Editing a nanobody against an ABM domain-containing protein

The target is an ABM domain-containing protein: MEQVIEMVSFKLIEGTSAQTYIAASEQSQAFVASQPGFLYRSLSHDAASDSWTDVVYWQDMEAAKKAGEQFKSHADCQPLMALIEPNSVDMRHQLIKMSSCNS

The starting nanobody, numbered sequentially along its chain, is: EVQLVESGGGLVQPGGSLRLSCAASGFTSDDGFWSWVRQAPGKGLEWVATIIESLWQIDYVDSVKGRFTISRDNAKKSLYLQMNSLRAEDTAVYYCAKREYTEGGKSYRGQGTLVTVSS

Predicted structure:
Amino acid sequence: MEQVIEMVSFKLIEGTSAQTYIAASEQSQAFVASQPGFLYRSLSHDAASDSWTDVVYWQDMEAAKKAGEQFKSHADCQPLMALIEPNSVDMRHQLIKMSSCNS
Amino acid sequence: EVQLVESGGGLVQPGGSLRLSCAASGFTSDDGFWSWVRQAPGKGLEWVATIIESLWQIDYVDSVKGRFTISRDNAKKSLYLQMNSLRAEDTAVYYCAKREYTEGGKSYRGQGTLVTVSS
């Protein structure tokens, strides 16, 4: 099974500071890190477009999809999702074909 | 039935203070986040402050930082806005709002309380 990169880009609802979103993202991390197949996660922000990207590396596509289904209903993930502007989400899962990190 | 009722508005001189209150009823849970938004005469809605207790986060619009304080009393199901050093540009109808943690977020807003800052 090939490893998967999950890339989620989005904007925040009006009135949400970076600090508040980072706190919500950190609250979700215990859940995300506990999921079978979790490898790595980073959250980034592009100040020019005021858009955010959450990148997660998974062991395989099945792991990514199972985590995503549970993420939607998990209590620790609810504040994070509520801060995201509806209809701003661009989510992609891609098979990793080359990586400098050993897997 | 869900209700948000604001009170405490009135006429105040520049430099004065007011404390707004919002009584909440009919909610099955305190989850989500609570905000004050305002609408100046002839203008659109402006977000003022948000408190999210579960994240220990409080945010303010830059124009009110250091002058306004948002707080909650969960026992009384109430949200507050302490407004100090009021300026003419703070004149607006102030609304209490709550956004749920459901997908897409459902938002509730009260009827508002008028604050007028004038000599």
């Amino acid at each position: 099974m090939e490893q998967v990169i999950e890339m989620v880009s989005f904007k925040l609802i009006e009135g949400t500071s970076a600090q508040t979103y980072i706190a919500a993202s950190e609250q979700s991390q215990a859940f995300v890190a506990s999921q079978p197949g979790f490898l790595y996660r980073s959250l980034s922000h592009d100040a020019a477009s005021d858009s955010w990207t959450d990148v997660v590396y998974w062991q395989d596509m099945e792991a990514a999809k199972k985590a995503g289904e549970q993420f939607k209903s998990h209590a620790d993930c609810q504040p994070l999702m509520a801060l995201i502007e509806p209809n701003s989400v661009d989510m992609r899962h891609q098979l990793i074909k080359m990586s400098s990190c050993n897997s | 039935e869900v209700q948000l009722v604001e009170s405490g508005g009135g006429l105040v001189q520049p430099g004065g203070s007011l404390r707004l209150s919002c009584a909440a009823s009919g909610f099955t849970s305190d989850d989500g986040f609570w905000s004050w938004v305002r609408q100046a005469p002839g203008k659109g809605l402006e977000w003022v402050a948000t408190i999210i207790e579960s994240l220990w986060q409080i945010d303010y619009v830059d124009s009110v930082k250091g002058r306004f304080t948002i707080s909650r009393d969960n026992a009384k199901k109430s949200l507050y806005l302490q407004m100090n050093s009021l300026r003419a540009e703070d004149t607006a109808v102030y609304y209490c709002a709550k956004r749920e943690y459901t997908e897409g977020g459902k938002s509730y807003r009260g009827q508002g309380t008028l604050v007028t800052v004038s000599s």

Every structure and binding outcome here comes from computed models of the complex, and none is measured.

In which direction does binding move for the nanobody mutant F33L/Y101M? Sharply downward, by prediction. In the starting binder, F33 of CDR1 rests against the target's I13, A82 and L83, and Y101 of CDR3 against its Q78 and P79. The mutant cannot be placed reliably on the target, and neither edit can be blamed alone. The starting design remains the current lead.

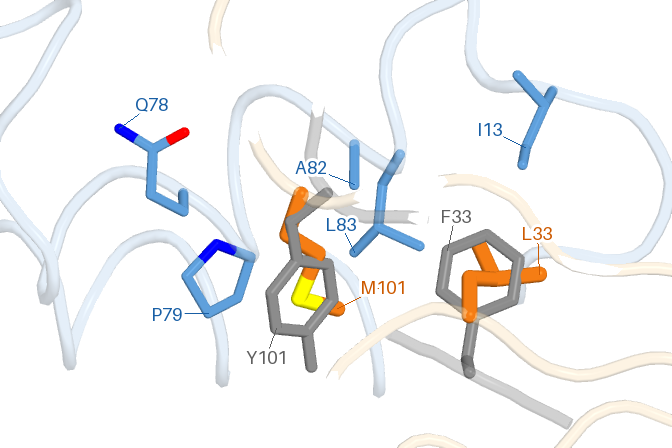
F33L/Y101M beside target I13, Q78, P79, A82 and L83, with old side chains gray, new ones orange and target residues blue. Throughout, dashed lines are the polar contacts of just the one model drawn; the text counts only contacts that most of the models share.

Which way does D59L/Y101I shift affinity? Downward, with a large drop expected and no dependable bound arrangement. The binder's D59, in CDR2, hydrogen-bonds to target S17 and T20, which a leucine side chain cannot do, while isoleucine removes the ring at 101. Either loss could matter.

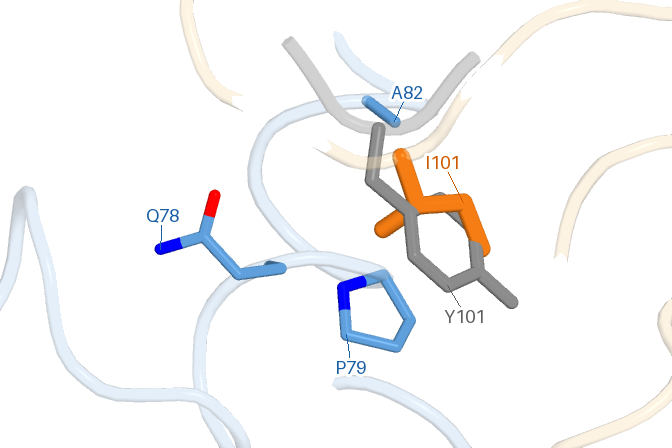
Y101I, overlaid on the earlier pose, near target Q78, P79 and A82.

Is complex formation favoured or disfavoured by L55Y/E100A? Strongly disfavoured in the model, which finds no convincing complex. The binder's L55 nestles among target A24, Q27 and P79, whereas its E100 only grazes target A82. Tyrosine may be too bulky for the leucine's place, though the pairing leaves that unproven.

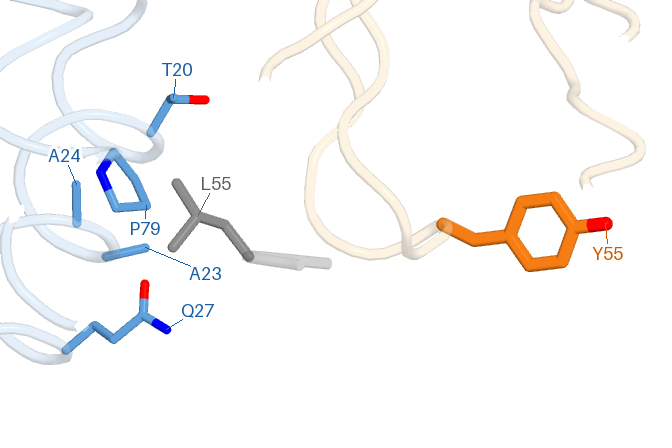
L55Y, overlaid on the earlier pose, among target T20, A23, A24, Q27 and P79.

Is Y101D worth pursuing for binding? No, it is predicted to bind far worse, and this edit alone leaves the nanobody's placement uncertain. A short, charged aspartate is presumably a poor substitute for a broad ring lying against target Q78 and P79.

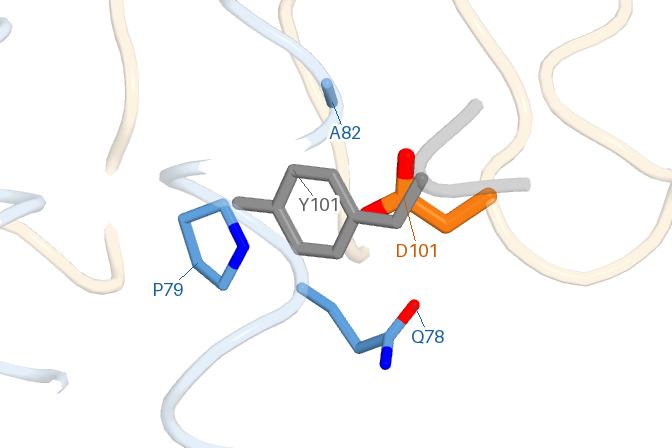
Y101D, superimposed on the earlier pose, near target Q78, P79 and A82.

Up, down or flat: how does D59S/G104Q affect binding? Far down, by prediction, with no settled binding mode. The binder's G104 has no lasting contact with the target, so suspicion falls on position 59, where serine may be too short to bridge target S17 and T20. An effect of glutamine on the CDR3 loop remains possible.

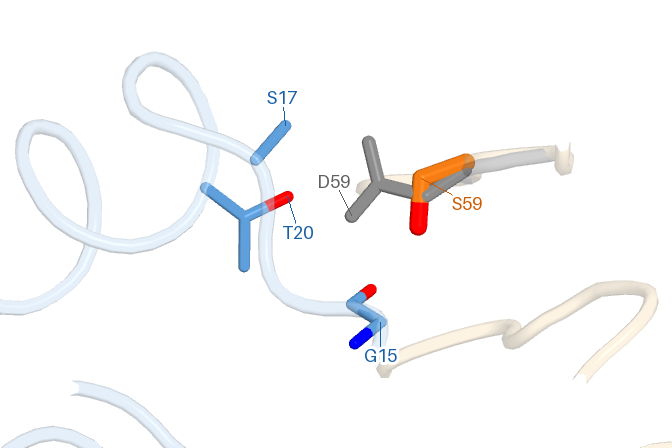
D59S, overlaid on the earlier pose, near target G15, S17 and T20.

For S54W/G104N, what is the direction of any change? Downward: modelled binding deteriorates greatly, and no trustworthy complex emerges. The binder's S54 only brushes target Q27 and P79, and its G104 has no steady partner, so lost contacts do not explain the result.

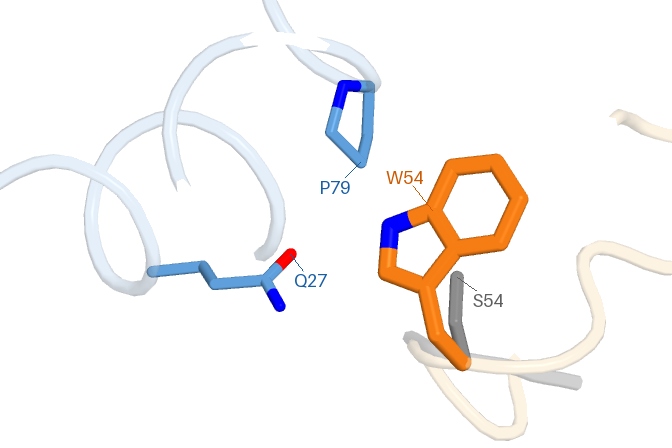
S54W, superimposed on the earlier pose, beside target Q27 and P79.

Which way would you expect T102G/G104D to shift affinity? Upward; predicted affinity rises. The binder's T102 had no stable contact, but G102 forms a backbone-to-backbone hydrogen bond with target Q78, and its S54 gains a backbone hydrogen bond to target Q27. Position 104 still makes no steady contact. Glycine may let the loop settle closer to the target helix, although the two edits are not separated. This mutant becomes the current lead.

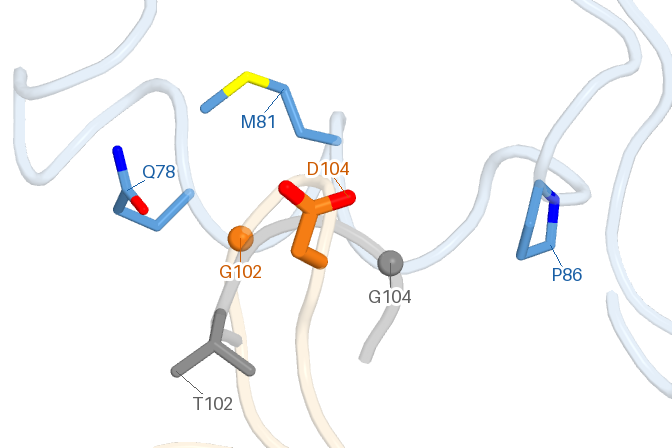
T102G/G104D with target Q78, M81 and P86.

Does F33I/Y101F favour or disfavour the complex? It favours it strongly in the prediction. The binder's I33 keeps target A82 and L83 while giving up I13, and its F101 covers target Q78 and P79 as tyrosine did. Perhaps a ring without a hydroxyl suits that surface better, or isoleucine fits more snugly, but the contacts do not explain so large a gain. Both edits are carried forward.

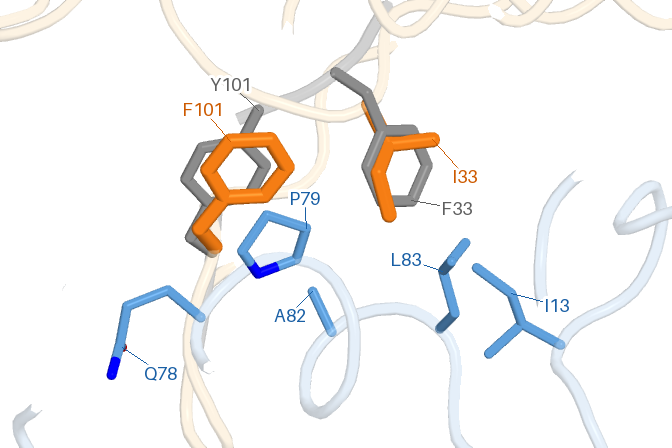
F33I/Y101F with target I13, Q78, P79, A82 and L83.

Is I33L worth pursuing? Not for binding, which is predicted to stay about the same, so the current lead keeps I33. Leucine holds on to target L83 and loses A82. This tolerance hints that Y101M was the more damaging half of F33L/Y101M, though the surrounding sequence differed.

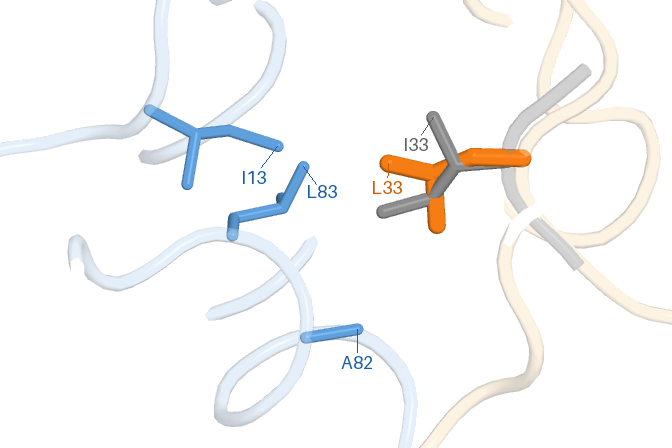
I33L beside target I13, A82 and L83.

Up, down or flat for Q57L/E103D? Down, and steeply so in the model. The binder's Q57 lies along target Q19, T20 and A23 and hydrogen-bonds to T20; leucine retains only the packing against T20. Shortening the binder's E103 trades contact with target M81 for a glancing one with K72. Elsewhere, binder R99 gains packing against target A82, but binder W47 and L55 lose target E14 and A23, respectively. Either edit could contribute.

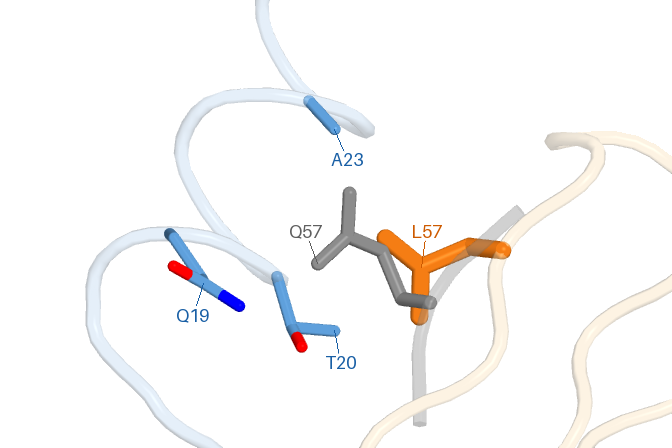
Q57L beside target Q19, T20 and A23.

In which direction does D59Q/E100M take binding? Downward, by a large predicted margin, and the mutant has no reliable position on the target. The binder's E100 merely skims target A82, so disturbing the hydrogen bonds from D59 to target S17 and T20 is the likelier cause. Leucine, serine and glutamine at 59 have all fared badly, though always alongside another edit.

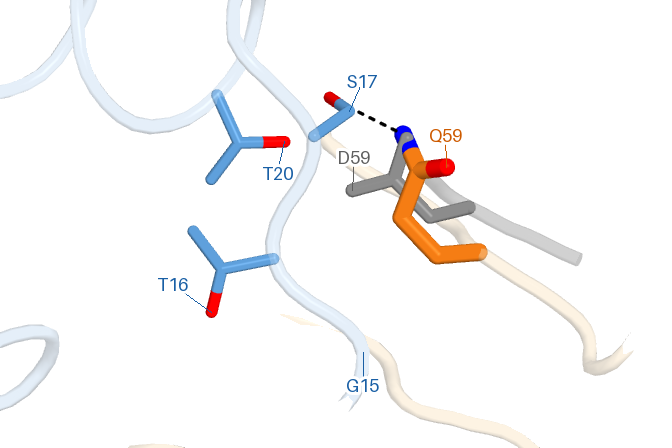
D59Q near target G15, T16, S17 and T20.

How does E103W shift affinity? Upward; computed affinity rises. Tryptophan sits against target M81 just as glutamate did, but its large ring probably makes a better partner for the nonpolar methionine than a charged side chain does. W103 joins the current lead.

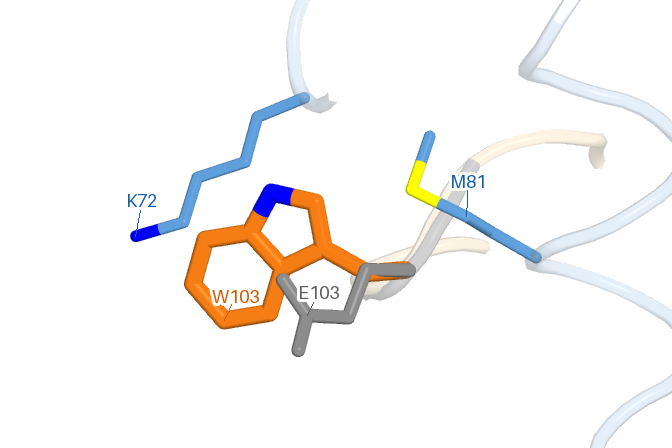
E103W with target K72 and M81.

Is complex formation favoured or disfavoured by G102Y? Disfavoured, the model says. The backbone hydrogen bond with target Q78 disappears, and tyrosine offers only faint contact with target Q78 and A82. Threonine also lacked that bond, which suggests that it depends on glycine's small size or flexibility. G102 stays.

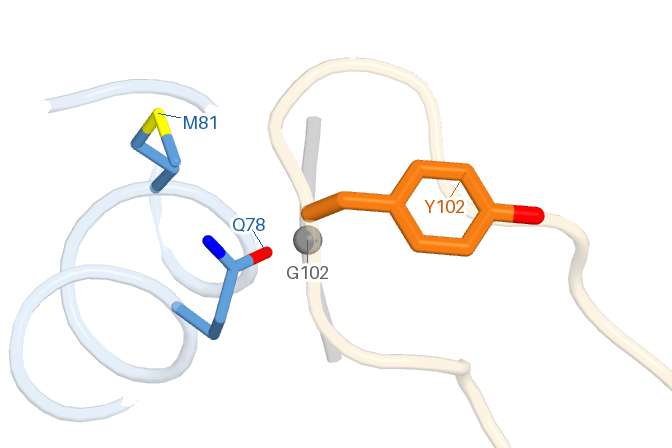
G102Y with target Q78 and M81.

Is S54G/L55F worth pursuing for binding? No, it is expected to bind far worse. Binder position 54 loses its hydrogen bond to target Q27, and F55 keeps target A23, A24 and Q27 but loses P79. Farther off, binder Q57 parts from target Q19, and the bond between binder G102 and target Q78 breaks. As with L55Y, an aromatic ring may be wedging the surfaces apart, but neither ring was tried alone.

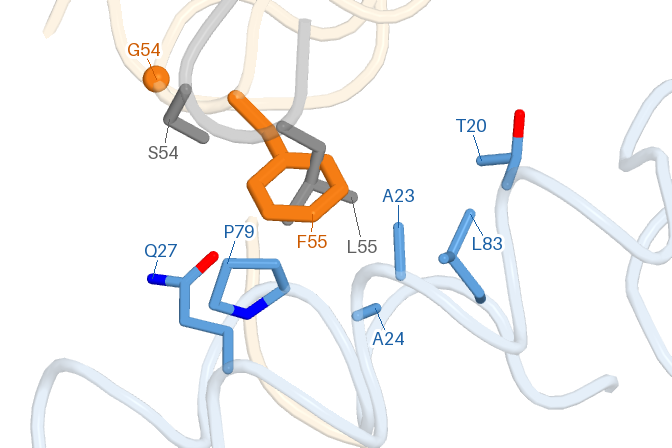
S54G/L55F among target T20, A23, A24, Q27, P79 and L83.

Up, down or flat: what does Q57L do by itself? Down, with a large predicted loss. Leucine again gives up target Q19, A23 and the hydrogen bond to T20. Binder R99 picks up target I13, while binder I52 loses target L83. This edit needs no help from E103D to do harm, probably because the site calls for glutamine's reach and polar tip.

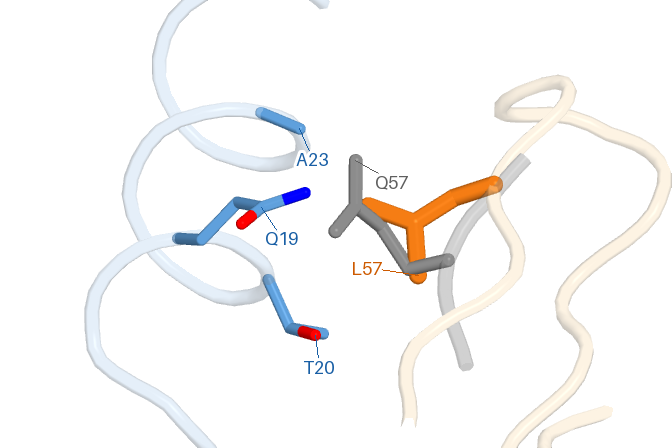
Q57L with target Q19, T20 and A23.

For S54Y, which way does binding move? Neither way; it is predicted to be about the same. Tyrosine exchanges the backbone hydrogen bond to target Q27 for packing against target Q27 and P79 and a hydrogen bond to target D76. The trade appears to be even, and the current lead keeps S54.

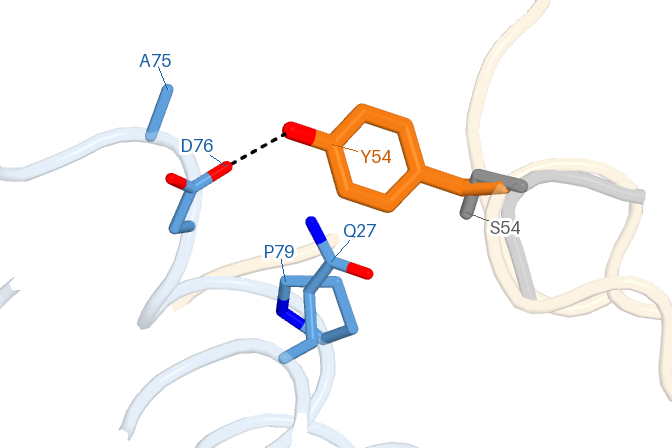
S54Y near target Q27, A75, D76 and P79.

The best design overall carries F33I/Y101F/T102G/E103W/G104D, has a confidently modelled interface, and is predicted to bind far better than the start: EVQLVESGGGLVQPGGSLRLSCAASGFTSDDGIWSWVRQAPGKGLEWVATIIESLWQIDYVDSVKGRFTISRDNAKKSLYLQMNSLRAEDTAVYYCAKREFGWDGKSYRGQGTLVTVSS

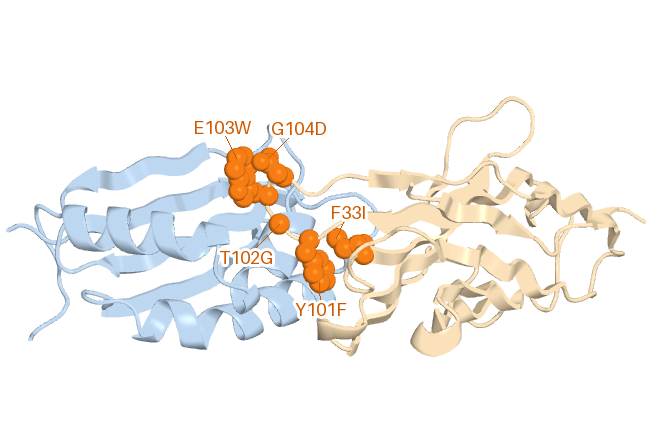
The whole final complex, with the target pale blue, the binder pale orange and side chains that differ from the start as orange spheres.

What, then, does this target want from a binder? Around target S17 and T20, the predictions favour polar partners in CDR2: glutamine at 57 and, on less direct evidence, aspartate at 59. Beside them, they favour leucine at 55, fitted among target A23, A24, Q27 and P79. Isoleucine or leucine serves at binder position 33 against target L83, and serine or tyrosine at 54 near target Q27. The unedited binder residues W47, I52 and R99 add support, meeting target E14 and G15, L83, and the A82 backbone, respectively.

Along the target helix bearing Q78, P79 and M81, the predictions favour a CDR3 with a glycine between two aromatic rings: F101 and W103 supply the packing, and G102 the backbone hydrogen bond. D104 comes along without a demonstrated role. The models argue against leucine at 57, aspartate at 101 and a bulky residue at 102, and, from paired edits only, against replacing D59, putting an aromatic ring at 55 or using an aliphatic side chain at 101.